# Designing an antibody Fv against a Bacillota tRNA methyltransferase

The target is a tRNA methyltransferase from Bacillota, possibly a single domain of it.

Target sequence: MSTFIKGLIKNKLKQISVDELVNYGKEYGFTLTQTEAKQIINYLHQKPIDPFTSNGREVMFRDLARITDLETARKAQKVFYKLIKSYGVEHLFDE

Starting Fv, numbered sequentially along each chain: VH: QVHLVQSGAEVKEPGSSVTVSCKASGGSFTDSRWSWVRQAPGQGLEWMGGIIPYYEMVTSAQRFQGRVTFTADESTTTVYMDLSSLRSDDTAVYYCARTDGLDEQGLAVGRYIIFDSWGQGTLVTVSS VL: EIVMTQSPATLSLSSGERATLSCRASRSVDKYLAWYQQKPGQAPRLLIYDASTRATGFSARFAGSGSGTEFTLTISSLQSEDSAIYYCQQSGRGRRTTFGQGTKVEIK

Backbone model:
């Protein structure tokens, strides 16, 4: 059950395009350059990320800040918590 | 220094609700984690949950889910704890407490919760 | 849920003695363990964080140690103002935290 849903979330993260990521950024109030979006996608594709644990999220958002900047990473954190609440999946991120 | 001033003591009937407020001064209101911890007479400390206003992130301890609500008012730098369906075993001192919600780089830390500032406590008595 | 278990429940010692308080976690919490001191009628006060880092305003007589599941608070040379209840708290496993049940330290 939870492992299946976590698998779906990971697959969606691996499938996001540069254009989609830039458009999501605009929708949620931050601007990504094409270069930044490409770097983020390469990061998501190549790095073993674990968004379901606190440690994994800390590493992920620190890496996002390095690719972009602090303000973008903080906004991404806010969007993350808003999305998991709105989709009713907060319980998958309790660790 | 962060200072936390809580609302006054309350006496409540079983089945009613209570709201305890906690006004913060000093520090960053929106970037802090504001938590609630209660202590029944002669008992230990029990974490209830809390809120990080910037992220609009609320976490409640499992035993209080469905009965507790945490809110924040940025304009007055005040956090609120609402507890409903009160029972006599909800008689306790309710503390608000603060954690710095950011790491040294300025990013939110999702797991590190220590309480470096505390309000004076609010006694809520639920008559039997 | 991570259960924090403190021992002993009460520790009665003479002034000048060394107090040793234990805290055990049901699962590893790495170094993310805090200690609080609470005197009667007062709010708790942060004493130790990160297992061994002393908070501002506490004497070097207070020392924390441990990692993983076993933690110790030591008070060298007990003084009358150290009479209090001491709580451990884990904060390293996810978005939730739990306290131990407390150890009361009394001066005879």

All structures here are modeled, and every effect on binding is predicted from them rather than measured.

## CDR-H3 and the target helices

Trial 1. If the starting Fv is given heavy p.Gly101Leu, p.Ala108Met and p.Gly110Asp, it is predicted to bind better. Heavy Gly110 only grazes target Ser54 and Tyr81, whereas aspartate hydrogen-bonds to both and forms a salt bridge with target Arg57. Elsewhere in CDR-H3, Met108 keeps the backbone hydrogen bond to target Gln77, and position 101 makes no steady contact before or after. Asp110 is a plausible source of the gain, but its effect is not isolated. All three replacements enter the working design, the best so far and the basis for the next comparison.

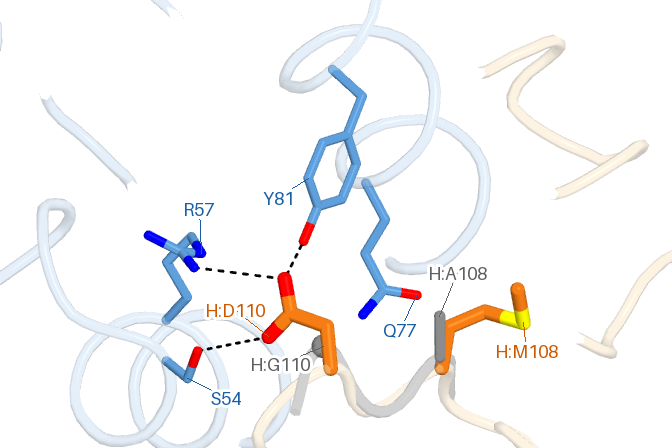
Heavy p.Gly110Asp and p.Ala108Met near target Ser54, Arg57, Gln77 and Tyr81, with old side chains gray, new ones orange and target residues blue. These views use one predicted model apiece and draw its polar contacts as dashes; some don't hold up in repeat predictions, and the text doesn't count them.

Trial 2. For the heavy p.Arg111Ile variant, predicted affinity falls relative to the working design. Isoleucine still rests against target Ser54 but cannot reproduce arginine's salt bridge to target Glu58. Losing that charge pair probably explains the decline, and Arg111 stays.

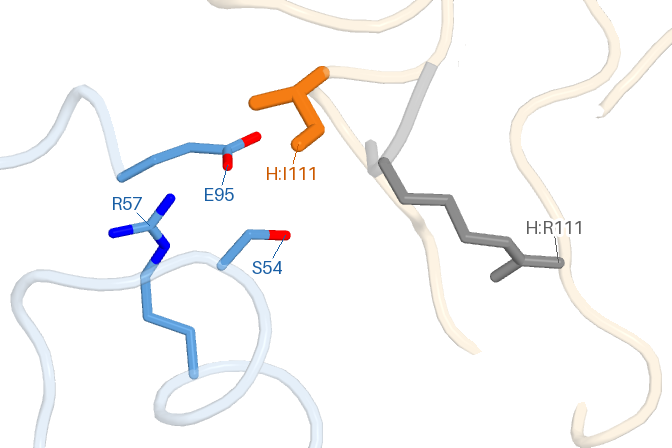
Heavy p.Arg111Ile near target Ser54, Arg57 and Glu95, with the old binder laid onto the new pose.

## CDR-L3, CDR-H1 and CDR-H2

Trial 3. The light p.Arg96Ser variant is predicted to be on par with the working design. This CDR-L3 arginine pairs with target Asp94 in the starting Fv but has no steady partner in the working design, and serine finds none either. With apparently little to lose or gain, the replacement is not adopted.

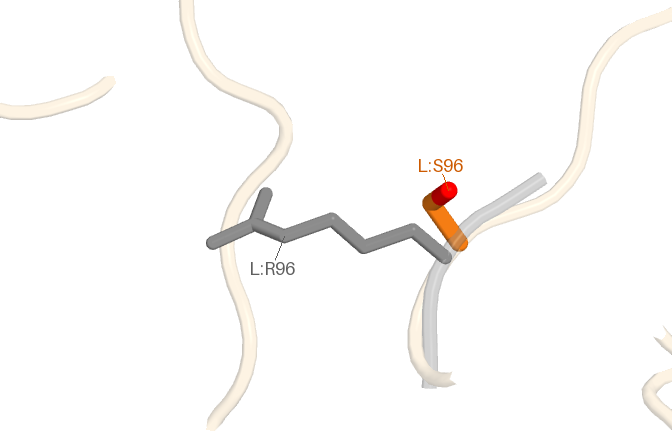
Light p.Arg96Ser, with no target residue close enough to be drawn.

Trial 4. Incorporating heavy p.Asp31Leu is predicted to reduce affinity. Asp31, in CDR-H1, forms a salt bridge with target Arg74, which leucine scarcely reaches. The two side chains branch alike, so the missing negative charge is the likely cause. Asp31 is retained.

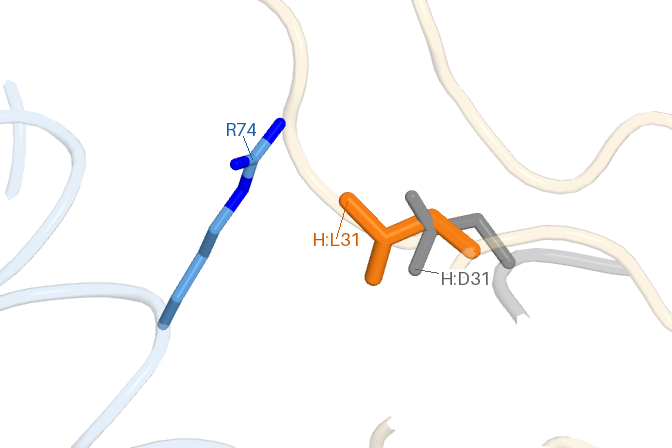
Heavy p.Asp31Leu beside target Arg74.

Trial 5. Against the target, heavy p.Tyr55Asn and p.Gly106Ser with light p.Arg93Pro make for a binder of about the same predicted strength. In CDR-H2, the Tyr55 ring lies against target Gln77, Lys78 and Tyr81, while the smaller asparagine reaches only Lys78. Ser106 leans on target Arg74 in place of glycine's backbone hydrogen bond, and light position 93 remains marginal. New contacts from heavy Tyr54 and Leu107 may offset the losses. The working design is unchanged.

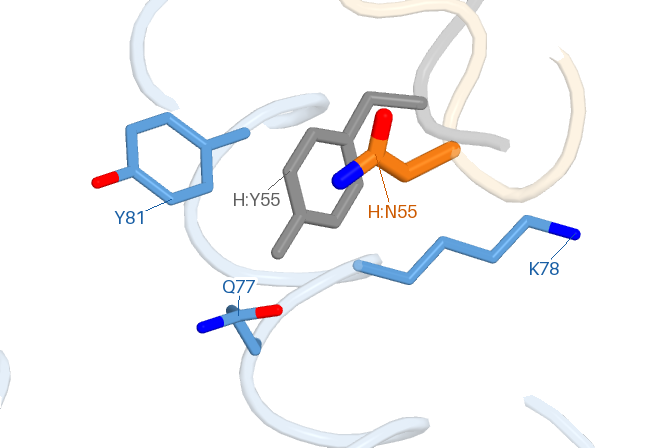
Heavy p.Tyr55Asn near target Gln77, Lys78 and Tyr81.

## The middle of CDR-H3 and its neighbors

Trial 6. If the binder is given heavy p.Leu107Gln, p.Met108Ser and p.Val109His, it is predicted to bind worse. Leu107 nestles against target Arg62 and Leu70, but glutamine keeps only Arg62. Ser108 loses the backbone hydrogen bond to target Gln77, while His109 touches target Glu58 as valine does. A polar amide may suit the nonpolar Leu70 poorly, although the three effects cannot be separated. None is kept.

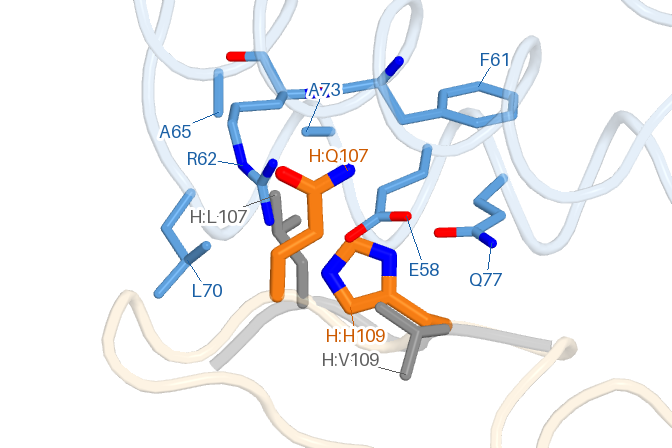
Heavy p.Leu107Gln and p.Val109His near target Glu58, Phe61, Arg62, Leu70 and Gln77.

Trial 7. For the heavy p.Met108Gln variant, predicted affinity stays about level. Both residues bond to target Gln77 through the backbone, which may explain why a polar side chain of similar length is tolerated. Met108 remains.

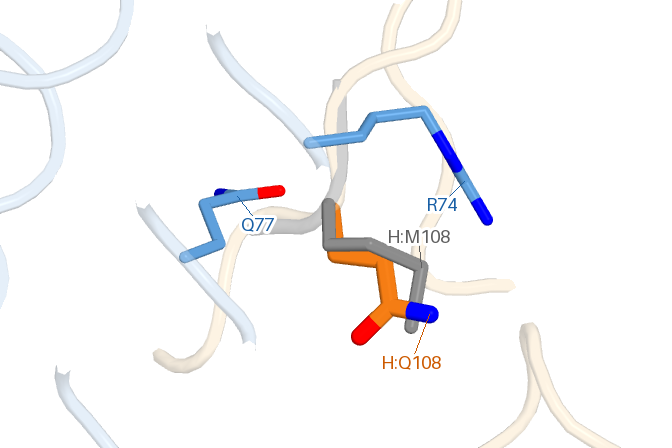
Heavy p.Met108Gln near target Arg74 and Gln77.

Trial 8. The variant with heavy p.Tyr54His, p.Leu102Phe and p.Gly106Ala is expected to bind more loosely than the working design. His54 preserves the contact with target Lys78, and Phe102 loses leucine's faint touch on target Arg74. Ala106 presses on Arg74, and its backbone hydrogen bond shifts from that residue to target Gln77. Meanwhile, heavy Met108 and Asp110 lose their hydrogen bonds to target Gln77 and Ser54, respectively. The loop may be seated less well, but no single replacement can be blamed, and all are dropped.

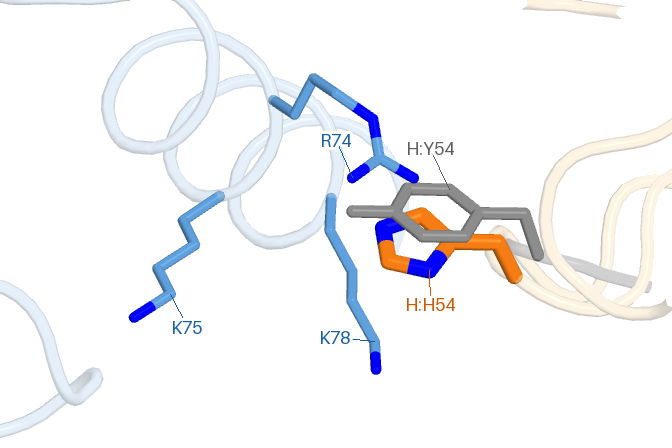
Heavy p.Tyr54His near target Arg74, Lys75 and Lys78.

Trial 9. Incorporating heavy p.Asp31Thr, p.Tyr55Asn and p.Leu107Phe is predicted to reduce affinity sharply. The complex cannot be modeled reliably, so the new contacts are unknown. Threonine removes the charge that pairs with target Arg74, asparagine removes the ring beside target Gln77, Lys78 and Tyr81, and phenylalanine adds bulk by target Arg62 and Leu70. Disturbing all these sites at once may be too much, even though Asn55 is tolerated in trial 5. The set is discarded.

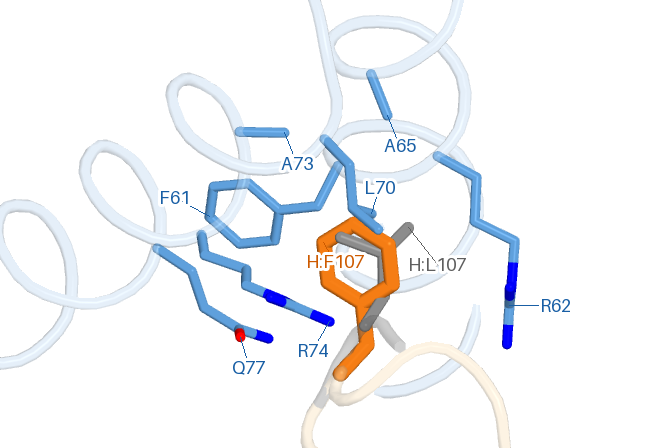
Heavy p.Leu107Phe among target Phe61, Arg62, Leu70, Ala73 and Arg74.

Trial 10. Against the target, heavy p.Leu102Ser makes for a better predicted binder. Leucine only brushes target Arg74 and serine has no steady contact, so direct interactions do not explain the gain. A small polar residue may let the loops settle differently: heavy Tyr54 gains a backbone hydrogen bond to target Lys78, and heavy Tyr55 and Gly106 gain hydrogen bonds to target Gln77, though some packing is lost. Ser102 joins the working design.

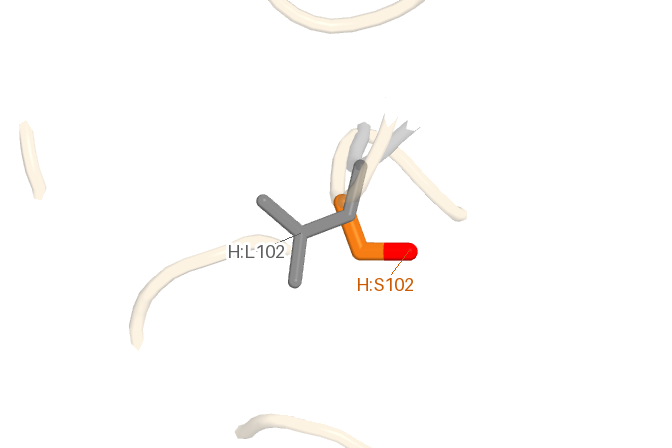
Heavy p.Leu102Ser, with the old binder laid onto the new pose and no target residue close enough to be drawn.

## The sites around target Glu58 and Tyr81

Trial 11. If the binder is given heavy p.Arg111Asn, it is expected to bind worse. Arg111 now lies along target Ser54 and Asn55, hydrogen-bonds to Asn55 and pairs with Glu58. Asparagine hydrogen-bonds to all three, but these neutral interactions apparently cannot replace a long, charged side chain. Arginine stays.

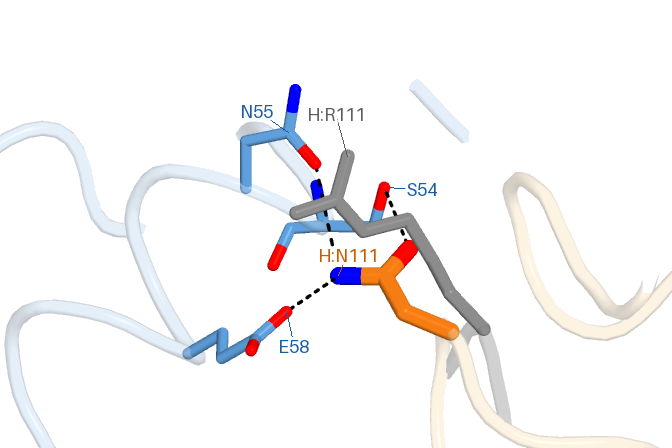
Heavy p.Arg111Asn near target Ser54, Asn55 and Glu58.

Trial 12. For the heavy p.Arg111Lys variant, predicted affinity falls. Lysine preserves the salt bridge to target Glu58 and the hydrogen bond to target Asn55, but no longer packs against Asn55. Light Arg95 also loses its bond to the backbone of target Phe93. Charge alone therefore seems insufficient, and arginine's broad, flat guanidinium group may matter too. The replacement is rejected.

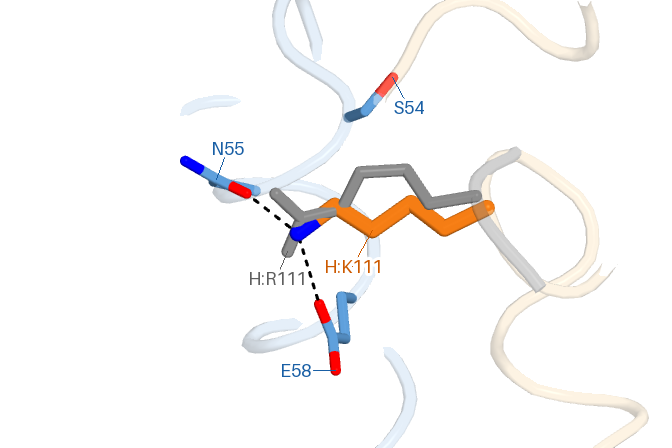
Heavy p.Arg111Lys near target Ser54, Asn55 and Glu58.

Trial 13. The heavy p.Met57Ile variant is predicted to bind more tightly than the working design. At this CDR-H2 position, both residues sit against target Tyr81, but the branched, less flexible isoleucine may support the ring more firmly. Light Arg95 gains a hydrogen bond to Tyr81, light Arg96 regains its salt bridge with target Asp94, and heavy Tyr55 reaches target Arg74. Ile57 is carried forward.

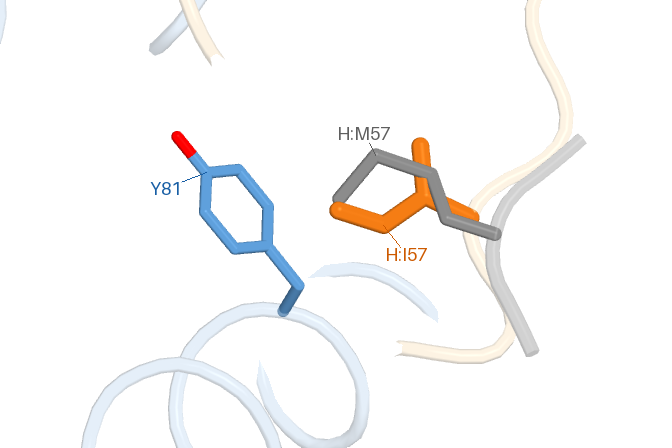
Heavy p.Met57Ile beside target Tyr81.

Trial 14. Incorporating heavy p.Arg111Phe is predicted to reduce affinity greatly. The ring covers target Ser54, Asn55 and Glu58 but supplies neither arginine's hydrogen bond nor its salt bridge. Covering polar groups without satisfying them is probably costly, so a flat shape alone does not serve either. Arg111 is kept.

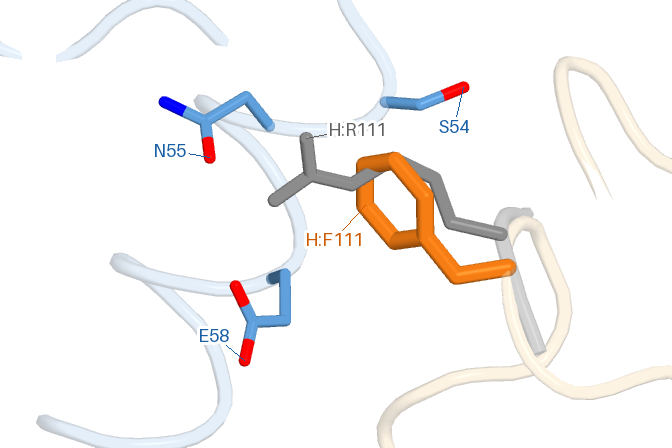
Heavy p.Arg111Phe near target Ser54, Asn55 and Glu58.

## CDR-H2 and CDR-H3 along the helical face

Trial 15. Against the target, heavy p.Tyr54Ala, p.Met108Tyr and p.Asp110Pro make for a far worse predicted binder. No dependable pose emerges, leaving only the old contacts as a guide. Alanine removes the ring against target Arg74 and Lys78, and tyrosine adds bulk where Met108 now meets target Glu58. Proline cannot reproduce aspartate's bonds to target Arg57 and Tyr81, and may also distort the loop. Any of these could contribute, and none is adopted.

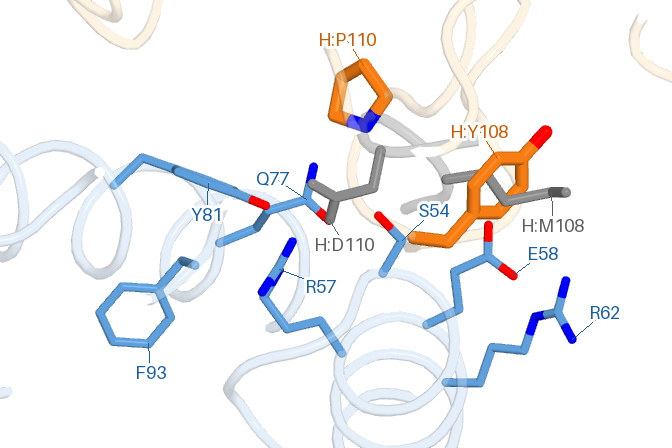
Heavy p.Asp110Pro and p.Met108Tyr near target Ser54, Arg57, Glu58, Arg62 and Tyr81.

Trial 16. If the binder is given heavy p.Gly106Asp, it is predicted to bind much worse. Aspartate keeps the backbone hydrogen bond to target Gln77 and adds a salt bridge to target Arg74, so the local contacts do not explain the result. Farther away, salt bridges vanish between heavy Glu56 and target Lys78, and between light Arg27 and target Glu95. The new charge may compete with heavy Asp31 for Arg74 or shift the pose. Gly106 remains.

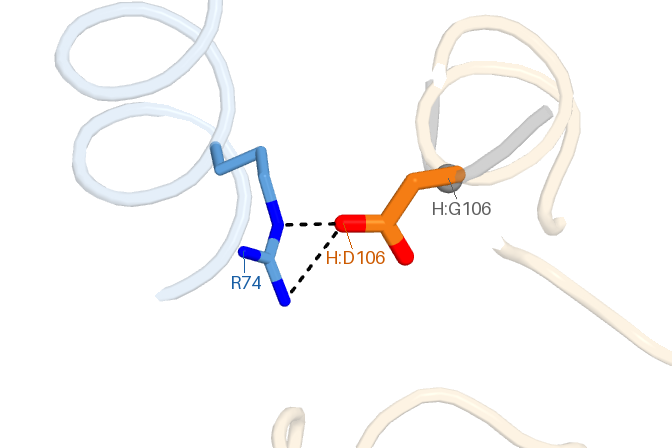
Heavy p.Gly106Asp beside target Arg74.

Trial 17. For the variant with heavy p.Tyr54Leu and p.Tyr55His plus light p.Arg96Leu, predicted affinity falls steeply. Leu54 still touches target Lys78 but loses the backbone hydrogen bond to it. His55 keeps the hydrogen bond to target Gln77 and reaches target Tyr81, yet neither new heavy residue contacts target Arg74 as the tyrosines do. Light Leu96 gives up the salt bridge to target Asp94. These losses probably accumulate, and the working design stands.

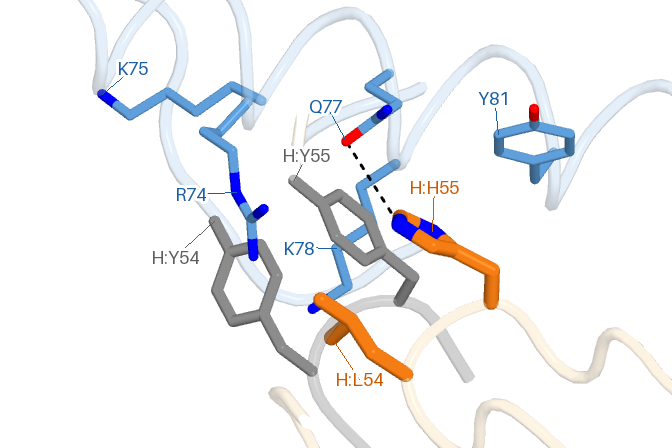
Heavy p.Tyr55His and p.Tyr54Leu near target Arg74, Gln77, Lys78 and Tyr81.

Trial 18. The variant with heavy p.Tyr55His and p.Asp110Pro plus light p.Tyr32Gln is expected to bind far more loosely than the working design. Its pose is too uncertain to show contacts. Light Tyr32, in CDR-L1, only skims target Glu58, whereas heavy Tyr55 engages target Arg74, Gln77 and Lys78, and heavy Asp110 engages target Ser54, Arg57 and Tyr81. Proline at 110 again accompanies a large predicted loss, which makes it suspect, though it is never tested alone. These replacements are discarded.

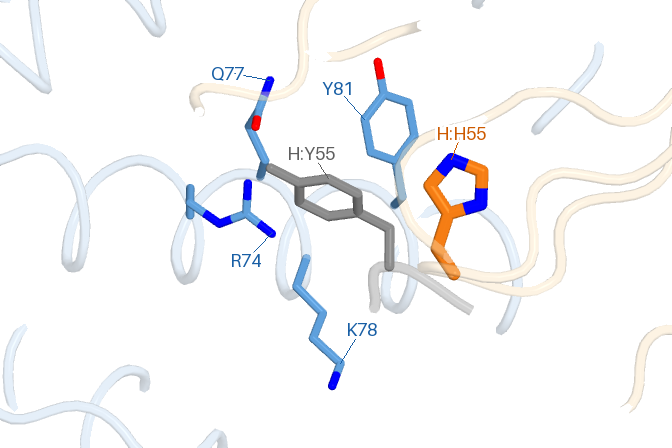
Heavy p.Tyr55His near target Arg74, Gln77, Lys78 and Tyr81.

## The assembled interface

The best design overall comes from trial 13 and carries heavy p.Met57Ile, p.Gly101Leu, p.Leu102Ser, p.Ala108Met and p.Gly110Asp. It is predicted to bind far better than the starting Fv, with a confidently modeled interface.

Final sequence: VH: QVHLVQSGAEVKEPGSSVTVSCKASGGSFTDSRWSWVRQAPGQGLEWMGGIIPYYEIVTSAQRFQGRVTFTADESTTTVYMDLSSLRSDDTAVYYCARTDLSDEQGLMVDRYIIFDSWGQGTLVTVSS VL: EIVMTQSPATLSLSSGERATLSCRASRSVDKYLAWYQQKPGQAPRLLIYDASTRATGFSARFAGSGSGTEFTLTISSLQSEDSAIYYCQQSGRGRRTTFGQGTKVEIK

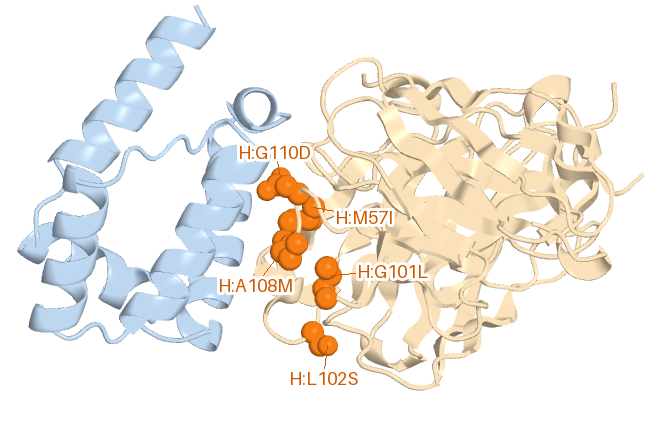
The whole final complex, with the target pale blue, the binder pale orange and side chains that differ from the start as orange spheres.

The predictions favor specific charge pairs on the target's helices. Heavy position 111 needs arginine opposite target Glu58, and even lysine falls short. Aspartate is favored at heavy 31, facing target Arg74, and probably at heavy 110, facing target Arg57 and Tyr81. In the final model, light-chain arginines also pair with the target's acidic tail, Asp94 and Glu95, though their individual value is uncertain.

For packing, the models favor isoleucine at heavy 57 against target Tyr81. Less directly, they support leucine at heavy 107 among target Phe61, Arg62, Leu70 and Ala73, and tyrosines at heavy 54 and 55 along target Arg74 and Lys78. Serine is preferred to leucine at heavy 102, and heavy 108 tolerates glutamine.

The predictions argue against nonpolar residues at heavy 31 or 111, aspartate in place of heavy Gly106 despite its added salt bridge, and, more tentatively, proline at heavy 110.